# Reading a two-helix grip on a replication protein

## How the starting design sits

The target is a replication protein from Morganellaceae, and the binder is a minibinder of 73 residues.

Target sequence: MIYSANFQKWGSADDLKCAKWLFSRKCEVFQEMGLKTPKEPNFTDWANDIRLMTTIDGHTHKEICQFYKRITQDDFWKKNVQCPRTLRAQWDDLTLRLAGKKKITIDSVERDETFRLIWGTGWKPKNKIQELAAIQAKKNGLGRMNEVAGLAAWRGIWQQVAEQVAQEVLL

Starting binder sequence: SRRARRQLRRKKKGAREMLKYLSSLTKGLVKNGIKGEASPSDYLPVLEEMKKIASPSEKRQIEKIERVLRKYS

Predicted structure:
């Protein structure tokens, strides 16, 4: 185990292993961003916060590591959470935000086929994504754009609508 | 000195909280046996340090914990 001289902070061997894994993942993130390797933390402080996450908050070491991995795959959140104390403090908020982002497989064949069809007379949407995407595309004037610009804008609209529909089904 | 007394008080408070943790850990070892937890002998050095500032009742509790940890090491 690891512990402070005043016995106020400590962690088990497994808490320390988890802390070292989180730091290793942080180093990978800094390397991926072309940044200098971060300074090694006080591992007694990190192991202590992980102990609190397991013994009070009810997380497992596997859960903590998997959650940090998921957060660090997101371009925004990888900058905001850099230690177990912050991970613990923001756990519920980050869980909600990540649930809202993850989920959708885009059917690119359906997406691009639908764009060709929505401008024709008599077309009807087959699902909610098609319906909402067509409404947004007509509202934004995509039919007046050149093909390259219109298709790029359509793909963005489709993505946003697919995410919105997925969130509504889960709520 | 005042500073030394504050440091000792904080150290005793930390040791009491760690002793509660280790007491709970050893009860789990007795109930369930060792199930892939860290080596129980890894806690023995901290218990020796805690004895240096422990009350007589805390020393007896530490000695009970040490016997369990050695049994399952």
């Amino acid at each position: 185990m690891i512990y402070s001289a005043n016995f106020q902070k400590w962690g088990s061997a497994d808490d320390l292993k988890c802390a070292k894994w989180l730091f290793s993942r942080k180093c990978e993130v800094f390397q991926e961003m072309g940044l200098k390797t971060p300074k090694e933390p006080n591992f007694t402080d990190w192991a202590n916060d992980i102990r609190l996450m397991t013994t009070i908050d009810g997380h497992t070491h596997k859960e903590i590591c998997q959650f940090y991995k998921r957060i660090t795959q997101d371009d925004f959140w990888k900058k905001n959470v850099q230690c177990p104390r912050t991970l613990r403090a923001q756990w519920d908020d980050l869980t909600l935000r990540l649930a809202g982002k993850k989920k959708i497989t885009i059917d690119s064949v359906e997406r691009d086929e639908t764009f060709r069809l929505i401008w024709g007379t008599g077309w009807k949407p087959k699902n909610k994504i098609q319906e909402l995407a067509a409404i947004q595309a007509k509202k934004n004037g995509l039919g007046r754009m050149n093909e390259v610009a219109g298709l790029a804008a359509w793909r963005g609209i489709w993505q946003q609508v697919a995410e919105q529909v997925a969130q509504e089904v889960l709520l | 000195s005042r500073r030394a007394r504050r440091q000792l008080r904080r150290k005793k408070k930390g040791a009491r909280e760690m002793l509660k943790y280790l007491s709970s850990l050893t009860k789990g070892l007795v109930k369930n046996g060792i199930k892939g937890e860290a080596s129980p002998s890894d806690y023995l050095p901290v218990l020796e340090e805690m004895k240096k500032i422990a009350s007589p009742s805390e020393k007896r509790q530490i000695e009970k914990i040490e016997r369990v940890l050695r049994k399952y090491s």

Two binder helices do most of the work, and they close around the first stretch of the target. Helix 1 runs its K11, A15 and M18 along the target's F7. M18 also reaches the target's W10, where Y21 joins it and touches R51 as well. Near the start of that helix, the backbone of R10 hydrogen-bonds to the target's Q8. From helix 2, Y43 and V46 cover the target's M1, V46 extends to Y3 and F7, and E49, M50 and I53 complete the surround of F7. The target therefore offers a greasy, aromatic center with polar groups at its edges.

Structures and outcomes alike are computed: a structure prediction model scores each interface, and no assay has tested any of them. Each step is compared with the reference, meaning the best design so far.

## The polar rim and the M1 edge

Step 1 combines K11E + E37R. In the reference, K11 lies against the target's N6 and F7, while E37, in a loop, only grazes the target's D14. If you make K11E + E37R in this binder, predicted binding to the target goes down sharply, so the starting design remains the reference. The model finds no pose it trusts, so there are no new contacts to read. Both substitutions reverse a charge, which may be part of the trouble, but the pair cannot be separated here.

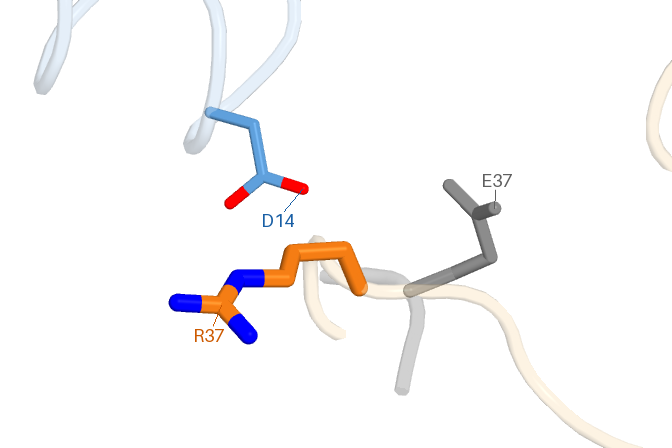
Close-up of E37R laid onto the earlier design's pose, with the target's D14; old side chain gray, new one orange, target residues blue. In every panel, a dashed line is a polar contact in that particular model; the text counts only contacts that most of the models share.

Step 2 combines E17I + E49Y. E17 has only a glancing contact with the target's W10, and E49 lies against F7. Should E17I + E49Y be made, the model expects recognition of the target to deteriorate badly, and the reference is kept. Again the complex is not placed with confidence. A tyrosine is much bulkier than a glutamate and may crowd the space near F7, though E17I could equally be responsible.

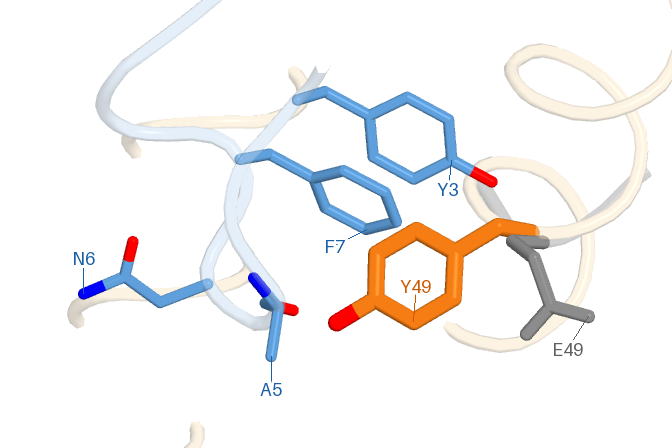
Close-up of E49Y laid onto the earlier design's pose, with the target's Y3, A5, N6 and F7.

Step 3 combines D42E + V46P, both on helix 2. D42 makes slight contact with the target's M1; V46 covers M1, Y3 and F7. Were the binder to take on D42E + V46P, the predicted result would be an improvement in binding, and this version becomes the reference. The side chain of E42 now hydrogen-bonds to the backbone of the target's M1 and A13 and lies against M1 and S12. P46 keeps M1 and Y3 but gives up F7, as does I53. The likely gain is the longer acidic side chain reaching backbone groups, but the pair was made together, so P46's share is unknown.

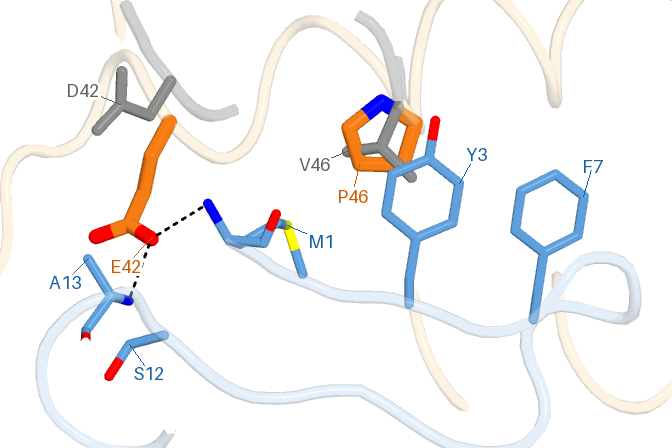
Close-up of V46P and D42E, with the target's M1, Y3, F7, S12 and A13.

## Around Q8, W10 and Y3

Step 4 combines R10W + Y21M on helix 1. R10 holds the target's Q8 through its backbone, and Y21 covers the target's W10 and R51. Per the model, binding after R10W + Y21M, relative to the reference, moves steeply downward, and the substitutions are dropped. The binder's new tryptophan makes only light contact with the target's N6 and Q8, without the backbone hydrogen bond, and M21 keeps the target's W10 but loses R51. A large, mostly nonpolar side chain seems a poor match for polar Q8, though the loss at position 21 may matter as much.

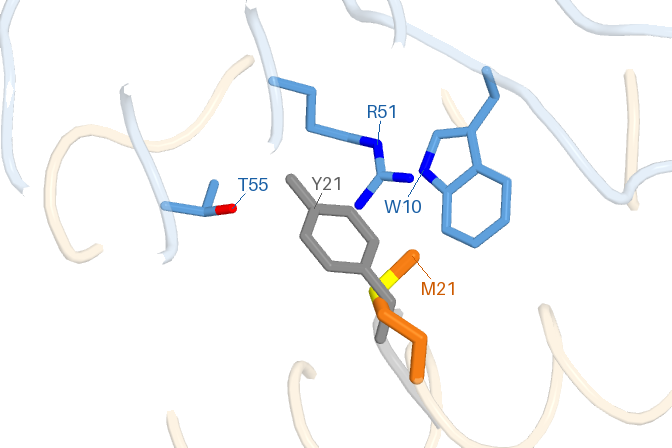
Close-up of Y21M, with the target's W10, R51 and T55.

Step 5 combines G14Q + E49M. G14 sits lightly beside the target's N6, F7 and Q8. E49 now hydrogen-bonds to the target's Y3 and packs against Y3 and F7. For the G14Q + E49M variant, the interface with the target is predicted to bind much worse, and the reference stands. No reliable pose emerges. One plausible reading is that glutamine adds bulk where glycine has no side chain, but this pair alone cannot show it.

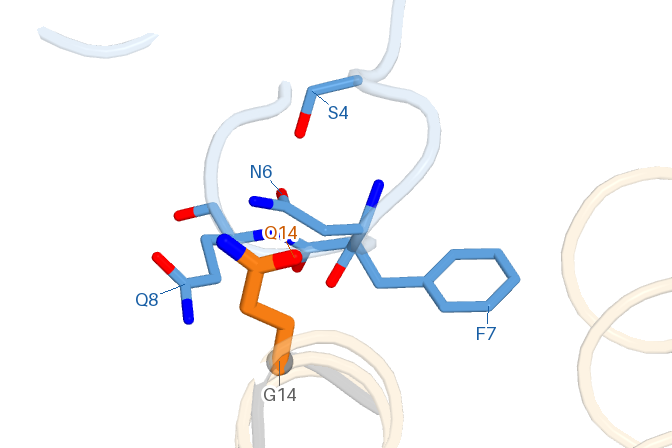
Close-up of G14Q laid onto the earlier design's pose, with the target's S4, N6, F7 and Q8.

Step 6 is a single substitution, P46Y. P46 rests on the target's M1 and Y3. If you make P46Y, predicted binding goes down by a wide margin, so P46 stays. The model is no longer sure how the partners fit together. With nothing else changed, the effect belongs to this position, and the tyrosine's size is the likely problem.

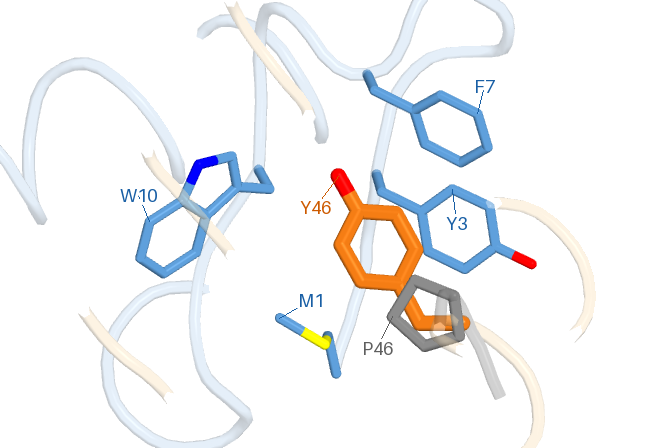
Close-up of P46Y, with the target's M1, Y3, F7 and W10.

## Helix 2 against M1, Y3 and F7

Step 7 tests E42N alone. E42's side chain hydrogen-bonds to the backbone of the target's M1 and A13 and covers M1 and S12. Should E42N be made, recognition of the target is predicted to deteriorate, plainly though not drastically, and E42 is retained. N42 manages only a faint contact with M1. Asparagine is shorter and uncharged, which probably explains the lost hydrogen bonds.

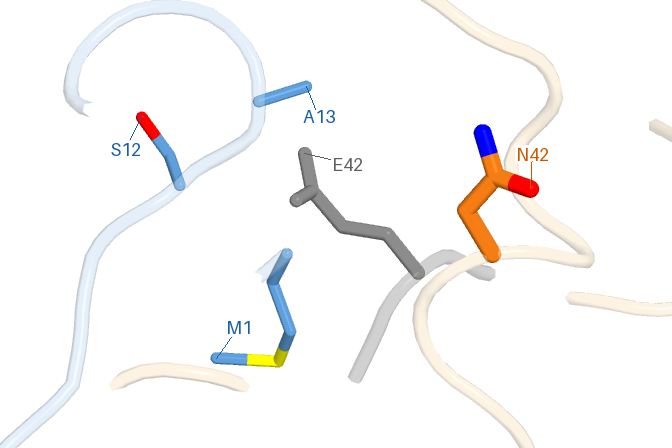
Close-up of E42N, with the target's M1, S12 and A13.

Step 8 combines E17D + E49S. E17 skims the target's W10; E49 hydrogen-bonds to Y3 and packs against Y3 and F7. Were the binder to take on E17D + E49S, the model would expect essentially no change in binding, and the reference is left as it is. D17 skims W10 just as before. S49 keeps the hydrogen bond to Y3 and the contact with F7, while M18 picks up Y3 and I53 picks up F7. A small polar residue appears able to stand in for glutamate at position 49.

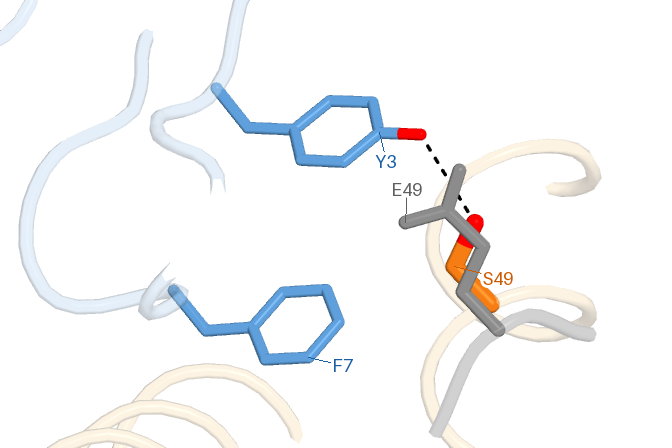
Close-up of E49S, with the target's Y3 and F7.

Step 9 combines M18V + P46Y. M18 covers the target's F7 and W10, and P46 covers M1 and Y3. Per the model, binding after M18V + P46Y, relative to the reference, moves far downward, and neither substitution is kept. The predicted complex is too uncertain to interpret. P46Y alone already fared this badly in step 6, so this result says little about valine at 18.

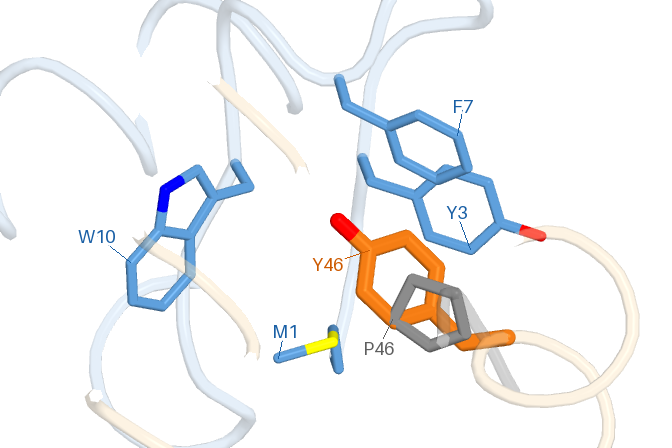
Close-up of P46Y, with the target's M1, Y3, F7 and W10.

## The start of helix 1 and its aromatic contact

Step 10 is R10E alone. R10 meets the target's Q8 through a backbone hydrogen bond. For the R10E variant, the interface with the target is predicted to bind better, and E10 enters the reference. The backbone hydrogen bond to Q8 survives, E10's side chain adds another to the same residue, and P46 now reaches F7. The extra polar contact with a polar partner is the likeliest reason.

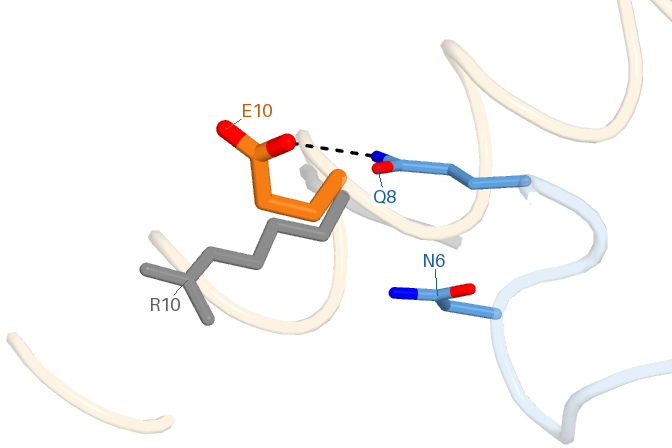
Close-up of R10E, with the target's N6 and Q8.

Step 11 combines M18F + M50K. M18 packs against the target's F7 and W10, and M50 against F7. If you make M18F + M50K, predicted binding goes down heavily, and both methionines remain. The model cannot settle on a pose. Placing a charged lysine against aromatic F7 may be costly, but M18F could share the blame.

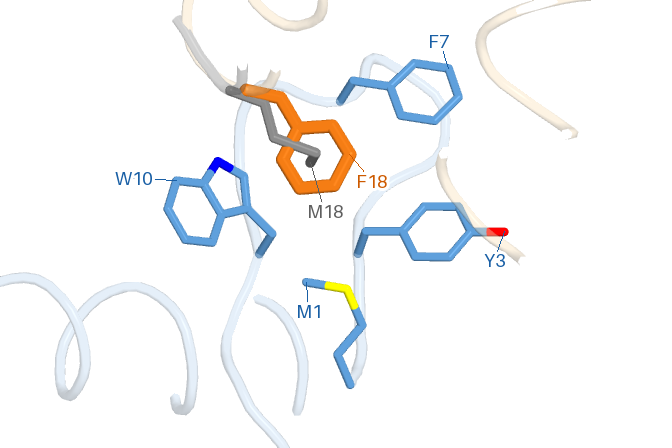
Close-up of M18F, with the target's M1, Y3, F7 and W10.

Step 12 is Y21G alone. In the current reference, Y21 packs against the target's W10. Should Y21G be made, recognition of the target is expected to deteriorate severely, and Y21 is kept. No dependable complex is predicted. Glycine removes the whole aromatic side chain, and with it, presumably, the cover over W10.

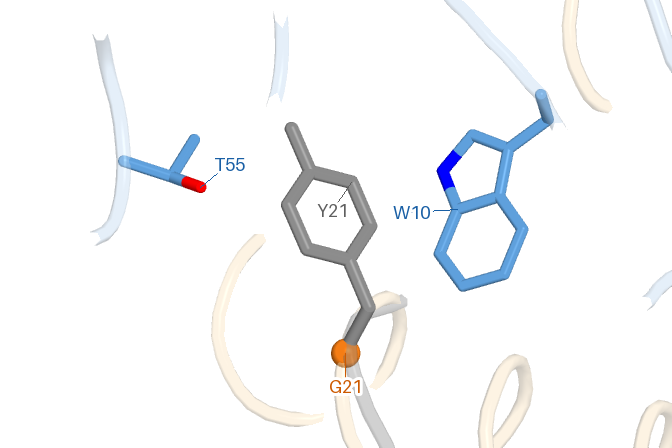
Close-up of Y21G laid onto the earlier design's pose, with the target's W10 and T55.

## The close approach at G14, and the loop

Step 13 combines K11N + G14V. K11 packs against the target's N6 and F7, and G14 lies lightly against N6, F7 and Q8. Were the binder to take on K11N + G14V, the predicted result would be a marked loss of binding, and the reference does not change. The pose is again unreliable. Asparagine is shorter than lysine and valine is bulkier than glycine; either could hurt, and this step does not say which.

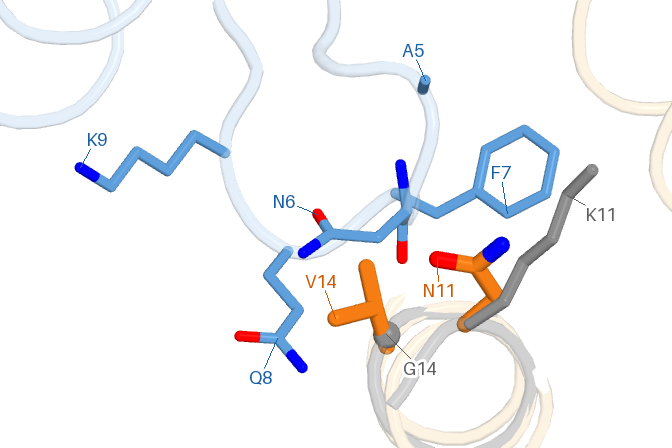
Close-up of K11N and G14V laid onto the earlier design's pose, with the target's A5, N6, F7, Q8 and K9.

Step 14 returns to G14Q, this time alone. The glycine has the same light contact with the target's N6, F7 and Q8. Per the model, binding after G14Q, relative to the reference, moves strongly downward, and G14 stays. The partners are not confidently docked. Because nothing else differs, the effect can be assigned to position 14, where there is probably little room for a side chain.

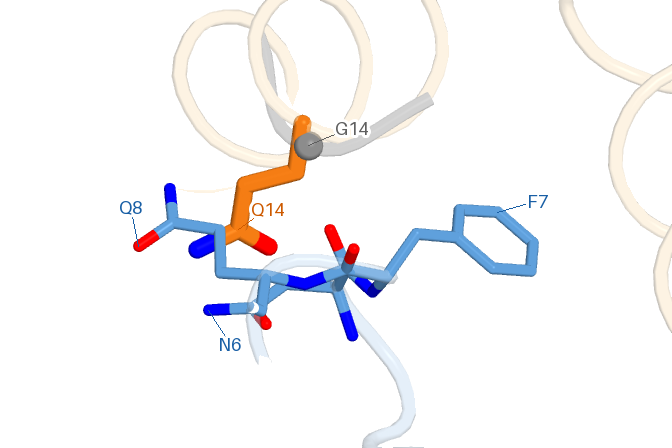
Close-up of G14Q laid onto the earlier design's pose, with the target's N6, F7 and Q8.

Step 15 is E37P, in the loop. E37 has no lasting contact with the target. For the E37P variant, the interface is predicted to bind no differently, and the reference is unchanged. P37 does no more than brush the target's D14, which fits a position at the margin of the interface.

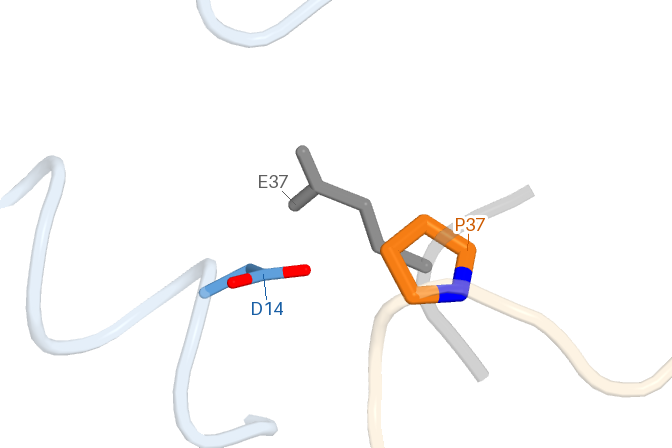
Close-up of E37P, with the target's D14.

## Helix 1 over F7 and W10

Step 16 combines M18Q + Y21R. M18 covers the target's F7 and W10, and Y21 covers W10. If you make M18Q + Y21R, predicted binding goes down greatly, and the reference holds. The binder shifts. Q18 hydrogen-bonds to the backbone of F7 and packs against F7 and Q8; R21 hydrogen-bonds to Q8 and packs there. E42 gains a salt bridge to R51 and a hydrogen bond to T55, and Y43 moves onto W10. In exchange, E10 loses both hydrogen bonds to Q8, and K11 loses N6. The new polar contacts apparently do not repay what is lost, including the cover that M18 and Y21 gave W10.

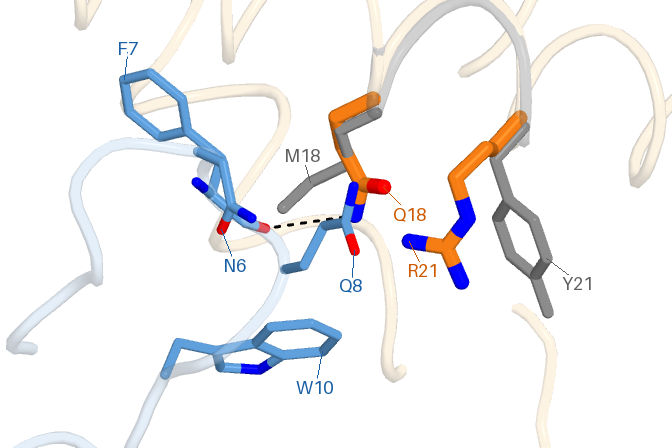
Close-up of M18Q and Y21R, the old binder laid onto the new pose, with the target's N6, F7, Q8 and W10.

Step 17 combines M18L + E49R. M18 packs against the target's F7 and W10, and E49 against F7. Should M18L + E49R be made, the model expects recognition of the target to deteriorate profoundly, and the pair is rejected. It yields no trustworthy pose. Leucine is also nonpolar, so the charge reversal at 49 is a reasonable suspect, but the contacts do not settle the matter.

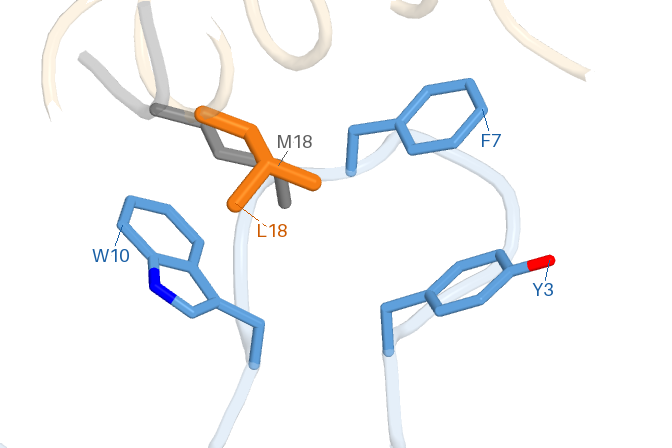
Close-up of M18L, with the target's Y3, F7 and W10.

The best design overall is the one from step 10, carrying D42E + V46P + R10E. It is predicted to bind far better than the starting design, with a confidently modelled interface.

Final binder sequence: SRRARRQLREKKKGAREMLKYLSSLTKGLVKNGIKGEASPSEYLPPLEEMKKIASPSEKRQIEKIERVLRKYS

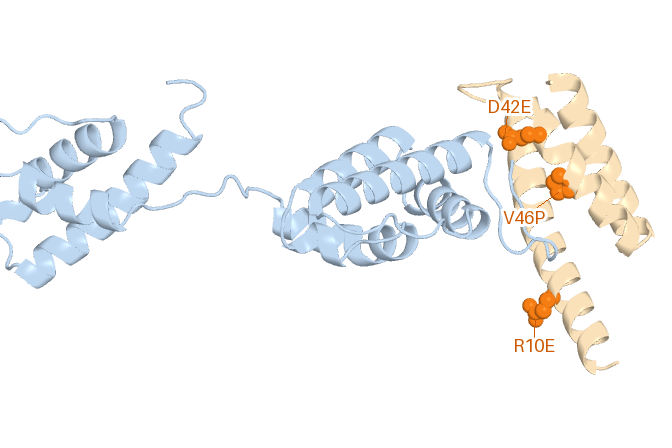
The whole final complex, target pale blue and binder pale orange, with the side chains that differ from the start as orange spheres.

## What this target wants from a binder

The predictions favor a nonpolar and aromatic center with well-placed polar contacts around it. On helix 1, position 21 wants an aromatic side chain over the target's W10: glycine alone is predicted to be very damaging, and methionine and arginine also fail, though in pairs. Position 18 is best left as methionine, against F7 and W10. Valine, phenylalanine, glutamine and leucine all appear in failed pairs, so none has been judged alone.

Position 14 should stay glycine, since glutamine alone is predicted to cost a great deal. Position 10 favors glutamate, which can hydrogen-bond to Q8. Keeping lysine at 11 is prudent, although its replacements were only tried alongside other changes.

On helix 2, position 42 favors glutamate, whose side chain reaches the backbone of M1 and A13; asparagine is predicted to be weaker. Position 46 suits a compact residue such as proline near M1 and Y3, and tyrosine should be avoided. Position 49 seems to accept glutamate or serine, while the larger tyrosine, methionine and arginine appear only in failed pairs. M50 is best kept against F7, with the case against lysine still unproven. The loop at 37 matters little, at least for glutamate and proline, so the predictions favor spending design effort on the two helices.